The starting design was a 126-residue nanobody modelled against a bacterial DUF2283 domain-containing protein, lying across the target's strands and neighbouring loops with CDR2 and CDR3 making most of the contacts.

Target: MAEKLIFKYDREADILHIDKCLPYAEQESEEMGDDVVARLNPHTNEIENLEVLFFSARLLRNELLELPVIAEFQFAGRQVSGLAGH

Starting nanobody: QVQLVESGGGLVQAGGSLRLSCAVSGRTSSTYAVGWFRQAPGKEREFVATIYWKGSKALYADSVKGRFTISRDTAKNMVFLQMNSLKIEDTALYYCAVAEAGSYGYYSRPEYYNYWGQGTQVTVSS

The two are predicted to dock like this:
Amino acid sequence: MAEKLIFKYDREADILHIDKCLPYAEQESEEMGDDVVARLNPHTNEIENLEVLFFSARLLRNELLELPVIAEFQFAGRQVSGLAGH
Amino acid sequence: QVQLVESGGGLVQAGGSLRLSCAVSGRTSSTYAVGWFRQAPGKEREFVATIYWKGSKALYADSVKGRFTISRDTAKNMVFLQMNSLKIEDTALYYCAVAEAGSYGYYSRPEYYNYWGQGTQVTVSS
Repeated sequence: MAEKLIFKYDREADILHIDKCLPYAEQESEEMGDDVVARLNPHTNEIENLEVLFFSARLLRNELLELPVIAEFQFAGRQVSGLAGH
Repeated sequence: QVQLVESGGGLVQAGGSLRLSCAVSGRTSSTYAVGWFRQAPGKEREFVATIYWKGSKALYADSVKGRFTISRDTAKNMVFLQMNSLKIEDTALYYCAVAEAGSYGYYSRPEYYNYWGQGTQVTVSS
């Protein structure tokens, strides 16, 4: 099934969540630099969640907001699903 | 199950400092984050700070940024809250809380956390 990215902002903690799936107990986590934390699939090592810390401060700077990841975008909105690639 | 014991609360003058401790014991293998919350009489529990259990990154409520520092000692399964430049409005019962890796929600909300301590009182006097 295709998985859409879900964005969730936690205003009080100032963290942006970017999720491919709901968090689950078996995931591993890693600090990626630039105040980003990733949750990883324990079998494939694929990134499934990103947690972007100090998010509001990033938006106020006159600089690019960069995530330390490489991504592939696939359009999911015109058809009823396909699996997202690696 | 996870067990949490807070300590280090007390009476301190405004402008002073305190260091709170949270001993985390029991089955901690799925612990993802450890947070501090506080509750003043007649108020809801308020987010203070959270630290990732398997890392060094931390999150803070705006009201405590620059004054409070959360840290941990992984060898002893301890989490600390260093509170500097204390204000009268910091007076509250302070709780330590643990969120497991499968928890869903907001780090700033009590519902995200699965286990709670009994709390330690911090009283700031003028």

All structures and binding effects here were computed, with no experimental measurements involved. Numbering runs sequentially along each chain, without an antibody scheme.

In CDR2, Tyr52 and Leu59 covered a hydrophobic patch formed by target Ile15, Val37 and Leu53, while Lys57 made a salt bridge with target Asp35. CDR3 residues 105 to 108 ran alongside target Lys8 to Glu12, and framework Phe47 rested on target Glu12 and Ala13. Binder Tyr32 (CDR1), Tyr52 and Tyr107 all hydrogen-bonded to target Glu51. Each variant was built on the working design, meaning the best one up to that point.

The first variant combined Ala101Arg and Tyr106Phe, and predicted binding was enhanced. Both sit in CDR3. Arg101 kept alanine's packing on target Ala25 and its backbone hydrogen bond to target Arg39, and added a hydrogen bond to the Ala25 backbone. Phe106 packed on target Lys8, Tyr9 and Asp10 as tyrosine had, suggesting the hydroxyl was dispensable. Nearby, binder Tyr104 gained packing on Lys8 while Gly105 lost its bond to it. Neither substitution can be credited alone, and both went into the working design.

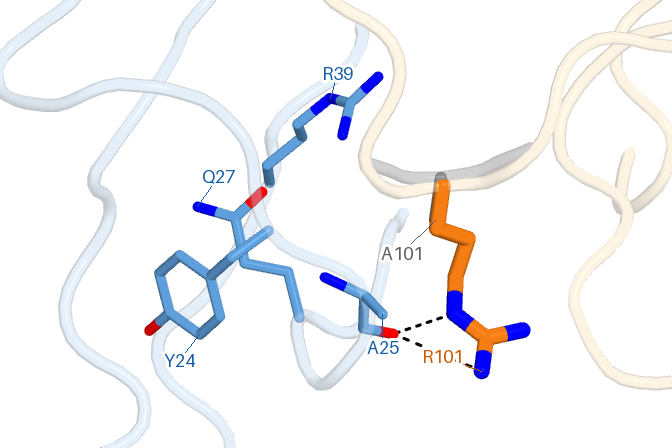
Ala101Arg near target Tyr24, Ala25, Gln27 and Arg39, with the old side chain gray, the new one orange and target residues blue. Throughout, dashed lines are the polar contacts of just the one model drawn; the discussion ignores those that don't recur across predictions.

The Ser56Gly and Arg109Ser variant had a lower estimated affinity than the working design. In CDR2, position 56 and its neighbour Lys57 both lost their backbone hydrogen bonds to target Glu31. Glycine can still form such bonds, so the loop probably shifted. In CDR3, Arg109 had only grazed target Glu12, and serine made no lasting contact. The pair was set aside.

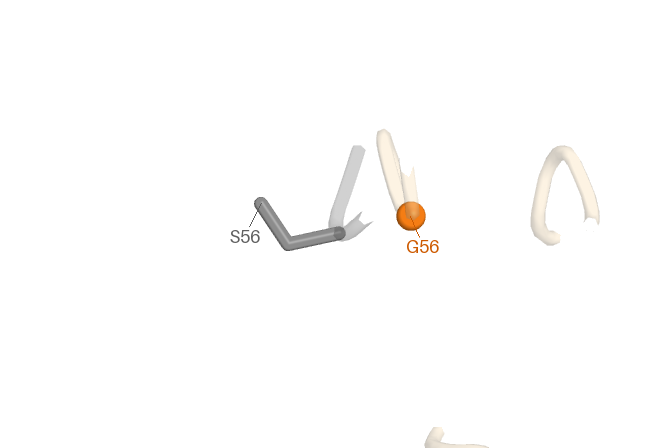
Ser56Gly, with the old binder laid onto the new pose and no target residue close enough to draw.

Swapped into the working design, Ser56Ala, Gly102Trp and Ser108His severely impaired predicted binding. No reliable pose emerged, so only the old contacts offer clues. In CDR3, Gly102 lay beside the target's Pro23 to Ala25 loop, where tryptophan may not fit. Ser108 had hydrogen-bonded to target Asp10 and Glu12, an arrangement the larger histidine might not reproduce.

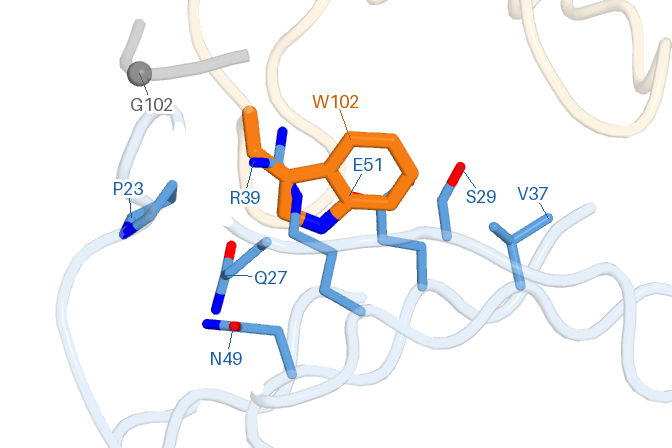
Gly102Trp laid onto the earlier pose, near target Pro23, Gln27, Arg39 and Glu51.

With Tyr52Asp and Tyr112Lys in place, the binder was predicted to fall far short of the working design, and its position on the target became uncertain. Tyr52 had packed on target Val37 and Leu53 while bonding to Glu51. Aspartate would remove the ring and bring negative charge near that glutamate. In CDR3, Tyr112 had hydrogen-bonded to target Arg39, which lysine could repel.

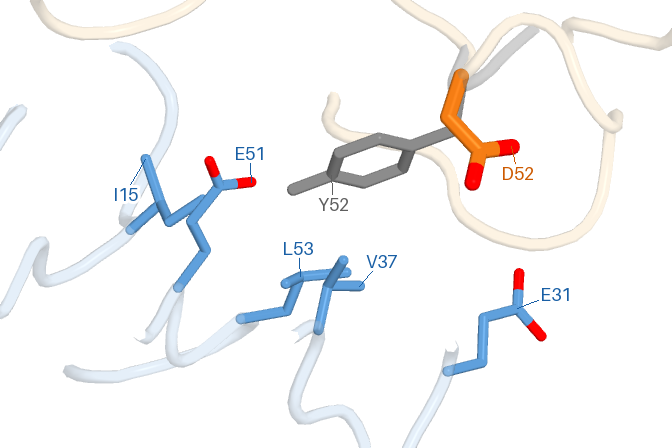
Tyr52Asp laid onto the earlier pose, near target Ile15, Val37, Glu51 and Leu53.

Swapping in Gly102Val and Tyr112Gln gave a much weaker predicted binder, with no dependable complex. Even valine adds branched bulk beside the target's Pro23 loop and restricts a backbone that glycine left flexible. Glutamine can hydrogen-bond, but it may not reach target Arg39 as Tyr112 did.

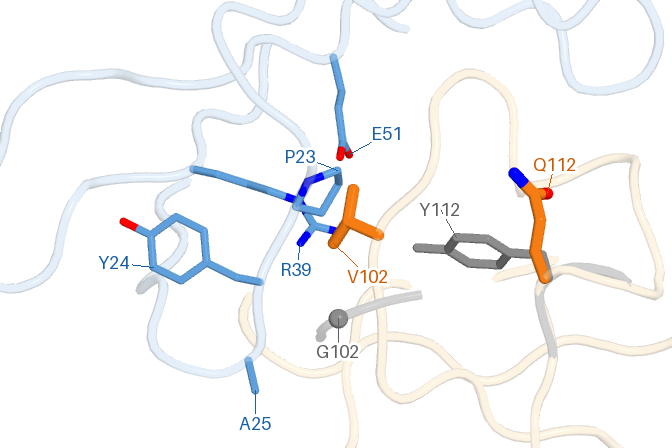
Gly102Val and Tyr112Gln laid onto the earlier pose, near target Pro23, Ala25 and Arg39.

For the Tyr52His, Lys54Tyr and Gly105Trp variant, the modelled interface bound far worse and could not be placed with confidence. Histidine is shorter and more polar than Tyr52, so it may neither cover target Val37 and Leu53 nor reach Glu51. Lys54 in CDR2 had only brushed target Glu31, though its charge suited that residue. Tryptophan could be crowded where Gly105 skimmed target Lys8 and His17.

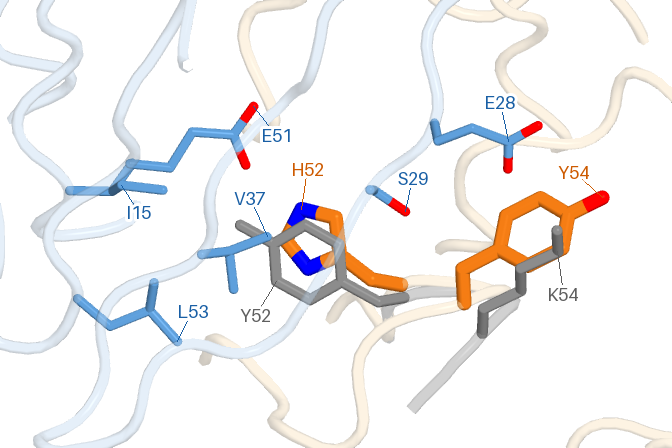
Tyr52His and Lys54Tyr laid onto the earlier pose, near target Ser29, Val37, Glu51 and Leu53.

Next came Tyr52Ile with Leu59Phe, which greatly diminished predicted binding and left the pose unresolved. Both CDR2 positions stayed hydrophobic, but isoleucine has no hydroxyl for target Glu51. Leu59 had fitted against target Ala13, Ile15 and Leu53, where a rigid ring may sit poorly. The patch seemed to need a particular shape as well as hydrophobicity.

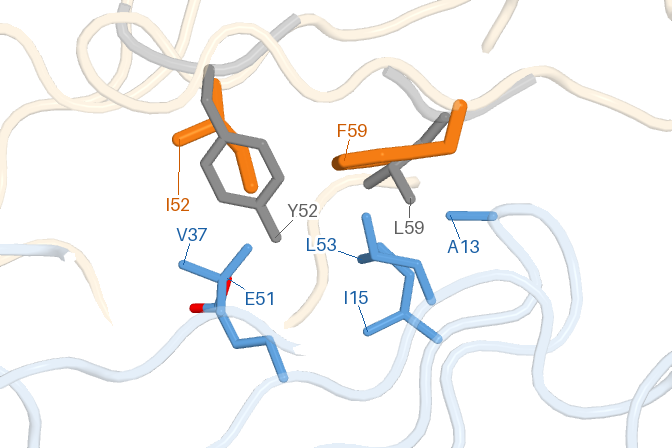
Leu59Phe and Tyr52Ile near target Ala13, Ile15, Val37, Glu51 and Leu53.

Estimated affinity for the Ser56Thr, Leu59Phe, Tyr104Lys and Ser108Tyr variant was far below that of the working design. No convincing binding mode was found. Tyr104 had packed on target Lys8, Leu22 and Pro23, so lysine would bring like charges together. Tyrosine could also disrupt Ser108's short-range bonds to target Asp10 and Glu12. With the two CDR2 substitutions present too, the cause could not be singled out.

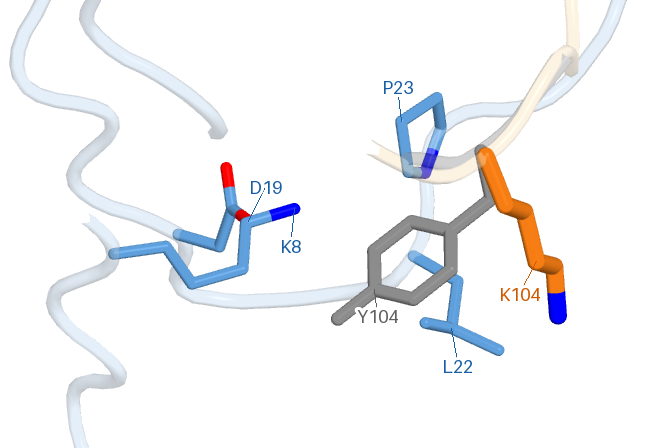
Tyr104Lys laid onto the earlier pose, near target Lys8, Asp19, Leu22 and Pro23.

Introducing Tyr52Lys, Gly55Glu, Phe106Arg and Tyr107Ser sharply impaired computed binding, and the model could not settle on a pose. Three packing rings disappeared together. Arginine at 106 would face target Lys8, and serine at 107 is probably too small to cover target Ile15. Glutamate at 55, in CDR2, would sit near target Glu31.

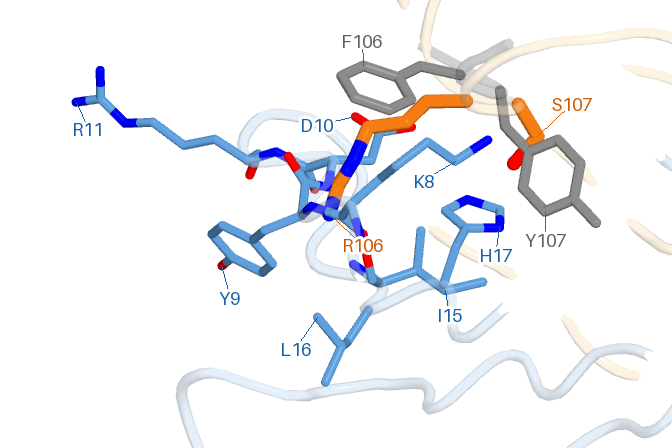
Tyr107Ser and Phe106Arg laid onto the earlier pose, near target Lys8, Asp10, Ile15 and His17.

Carrying Arg101Ala, Gly105Ser, Phe106Tyr and Tyr107Leu, the binder underperformed the working design in the prediction. Two of these reversed the first variant, and Ala101 now hardly reached target Ala25 or Arg39. Leu107 kept the backbone bond to target Asp10 and the packing on Ile15, but gave up His17 and Glu51. Ser105 and Tyr106 picked up His17, and binder Tyr32, Leu59 and Ser108 gained packing. The weakened hold at 101 may have outweighed those gains, although no substitution was isolated.

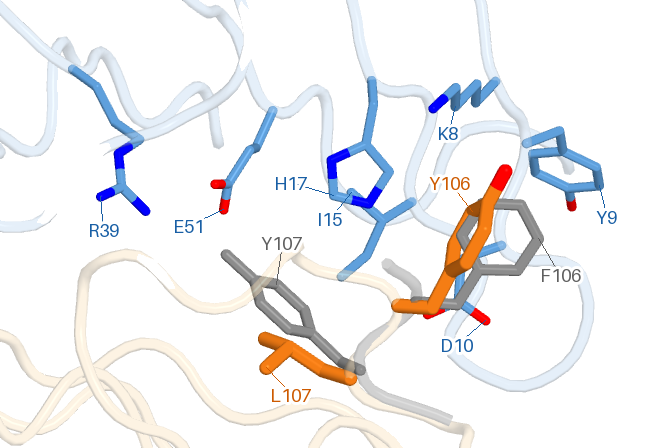
Tyr107Leu and Phe106Tyr near target Lys8, Asp10, Ile15, His17 and Glu51.

With Gly55Asp and Ser108Gly swapped in, the binder was predicted to be much weaker and lacked a trustworthy pose. Aspartate again put an acid near target Glu31. Glycine at 108 removed the hydroxyl that bonded to the target's Asp10 and Glu12 region, and may have loosened CDR3. This time, excess bulk at 108 could not be the explanation.

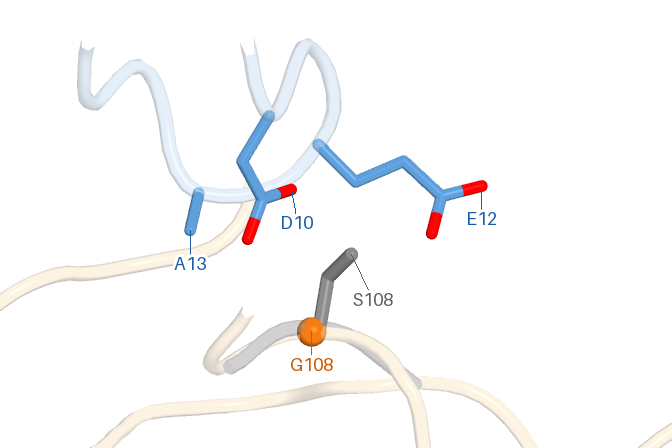
Ser108Gly laid onto the earlier pose, near target Asp10, Glu12 and Ala13.

The Leu59Asp, Gly105Arg, Phe106Leu and Tyr112Asn variant was modelled as binding far worse, with no well-defined complex. Aspartate at 59 would press a charge against target Ile15 and Leu53, which is usually costly. Arginine at 105 would approach target Lys8, leucine would offer less flat surface than Phe106, and asparagine might fall short of target Arg39.

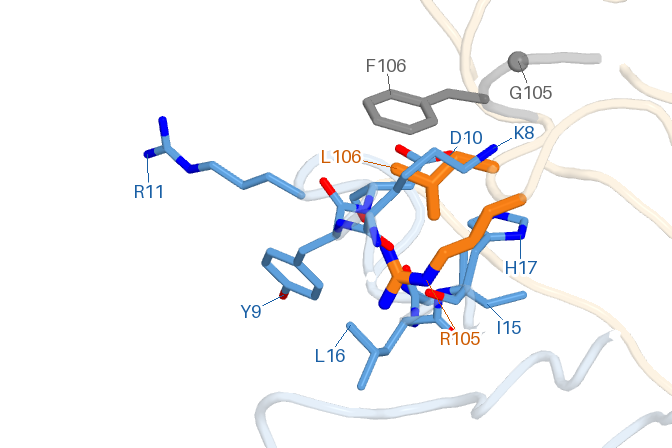
Phe106Leu and Gly105Arg laid onto the earlier pose, near target Lys8, Tyr9, Asp10 and His17.

Together, Gly55Glu, Gly102Ser, Ser103Asp and Tyr112Gln greatly diminished predicted binding, again leaving the placement doubtful. Binder positions 55, 102 and 103 had touched the target only lightly, so lost contacts explain little there. Asp103 in CDR3 might even have suited nearby target Arg39. Replacing two loop glycines, adding an acid near target Glu31 or disturbing Tyr112's bond to Arg39 could each have mattered.

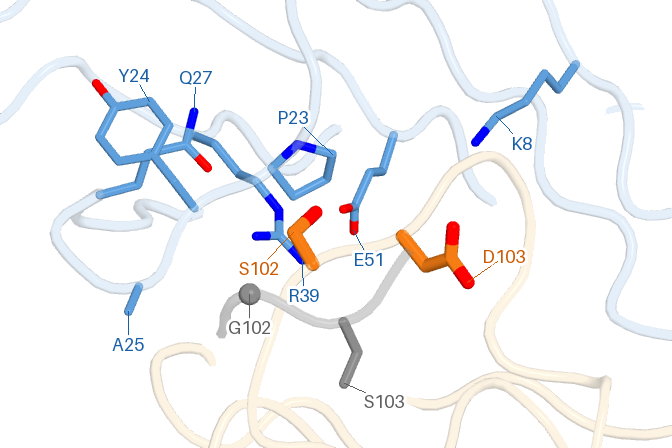
Gly102Ser and Ser103Asp laid onto the earlier pose, near target Pro23, Tyr24, Ala25 and Arg39.

The Ser56Gly, Tyr107Leu and Arg109Ser variant had a higher estimated affinity than the working design. The second variant had differed only in retaining Tyr107, so leucine made the difference in this background. The backbone bonds to target Glu31 were again lost, and Leu107 again held target Asp10 and Ile15 while releasing His17 and Glu51. Meanwhile, binder Tyr32 gained packing on Glu51, Leu59 reached target Phe54, and Lys54 bonded to the backbone of target Ser29.

The smaller leucine may have let the surrounding residues settle closer. It had not been enough in the earlier variant carrying Ala101, Ser105 and Tyr106, so context evidently mattered. All three substitutions joined the working design.

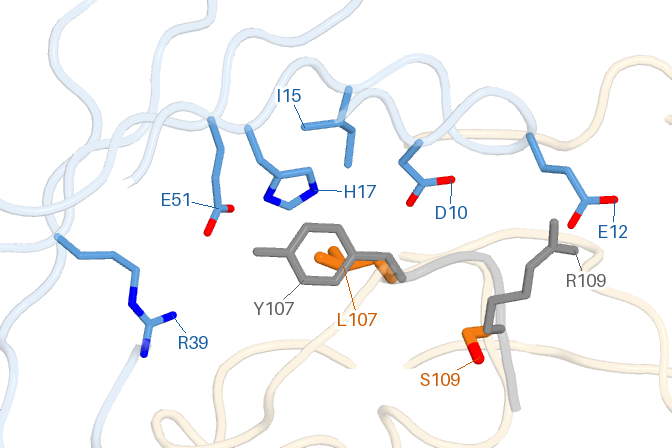
Tyr107Leu and Arg109Ser near target Asp10, Glu12, Ile15, His17 and Glu51.

Added to this working design, Tyr32Ser and Tyr104Leu impaired predicted binding. Tyr32 had packed on and hydrogen-bonded to target Arg39 and Glu51, whereas serine held neither. Leu104 kept target Pro23 and gained Tyr24, but lost Leu22 and the hydrogen bond to Lys8. In CDR2, Gly55 gained a backbone bond to target Glu31, while Lys54 lost its bond and Lys57 its packing. Losing the central Tyr32 was a plausible cause, though it was not tested alone.

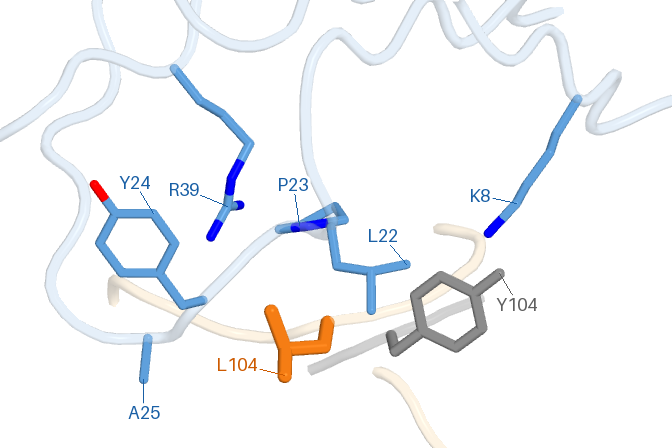
Tyr104Leu near target Lys8, Leu22, Pro23 and Tyr24.

With Gly105Ser, Phe106Tyr and Ser108Tyr in place, the binder was predicted to trail the working design badly, and no credible pose remained. Ser105 and Tyr106 had previously appeared together with the pose intact, which cast suspicion on Tyr108, although the background differed. Its ring probably could not fit where serine bonded to target Asp10 and packed on Glu12.

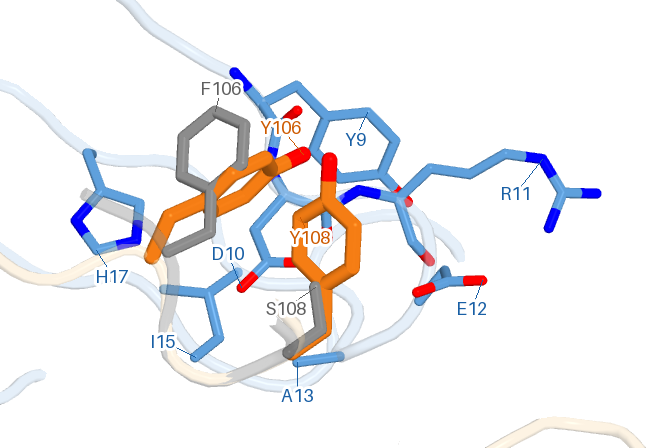
Phe106Tyr and Ser108Tyr laid onto the earlier pose, near target Asp10, Glu12, Ala13 and His17.

Swapping in Ser29Phe, Ala99Lys, Glu100Asp and Tyr104Pro produced a stronger predicted binder. Binder positions 29 (CDR1), 99 and 100 (CDR3) made no persistent target contact before or after. Pro104 only brushed target Pro23, giving up tyrosine's packing and its bond to target Lys8, and binder Tyr32 lost its hydrogen bond to target Arg39. The contacts therefore did not explain the gain. Proline may have stiffened CDR3 in a useful shape, but none of the four was isolated, and all were kept.

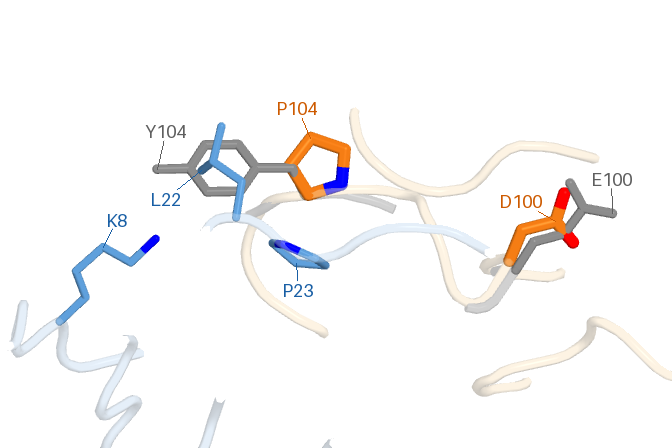
Tyr104Pro and Glu100Asp, with target Lys8, Leu22 and Pro23 drawn.

That variant was the best overall, with a confidently modelled interface and far better predicted binding than the start. It carried Ser29Phe, Ser56Gly, Ala99Lys, Glu100Asp, Ala101Arg, Tyr104Pro, Tyr106Phe, Tyr107Leu and Arg109Ser.

Final nanobody: QVQLVESGGGLVQAGGSLRLSCAVSGRTFSTYAVGWFRQAPGKEREFVATIYWKGGKALYADSVKGRFTISRDTAKNMVFLQMNSLKIEDTALYYCAVKDRGSPGFLSSPEYYNYWGQGTQVTVSS

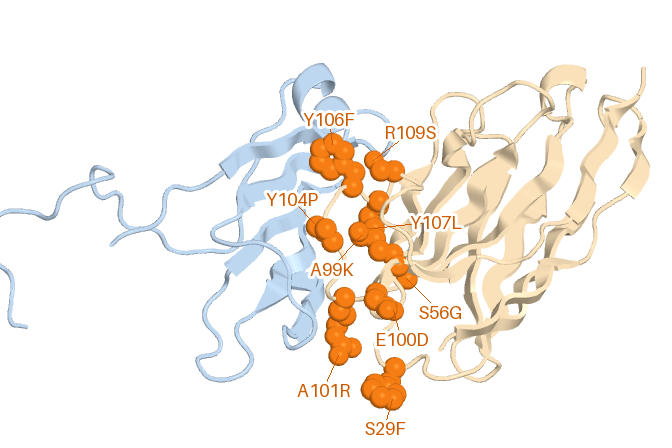
The final complex, with the target pale blue, the binder pale orange and side chains that differ from the start as orange spheres.

For this target, the predictions favored a fitted hydrophobic centre with well-placed polar groups around it. Binder Tyr32 and Tyr52 supplied rings for packing and hydroxyls for target Glu51, while leucines at 59 and 107 covered target Ile15 and its surroundings. Along the target's Lys8 to Glu12 stretch, the preferred arrangement was Phe106 for flat packing, backbone bonds from 107 and 108 to Asp10, and a small hydroxyl side chain at 108. Framework Phe47 packed on target Glu12 and Ala13. At the edges, Arg101 and Lys54 reached target backbone, and Lys57 paired with target Asp35.

The predictions disfavored variants that replaced binder Tyr32, Tyr52, Leu59, Ser108 or Tyr112, put acids at 55, or added side chains at Gly102 or Gly105. Those substitutions always came in combination, so each warning is provisional. The large rings at 104 and 107 could be given up in the right context, suggesting that fit mattered more than adding contacts.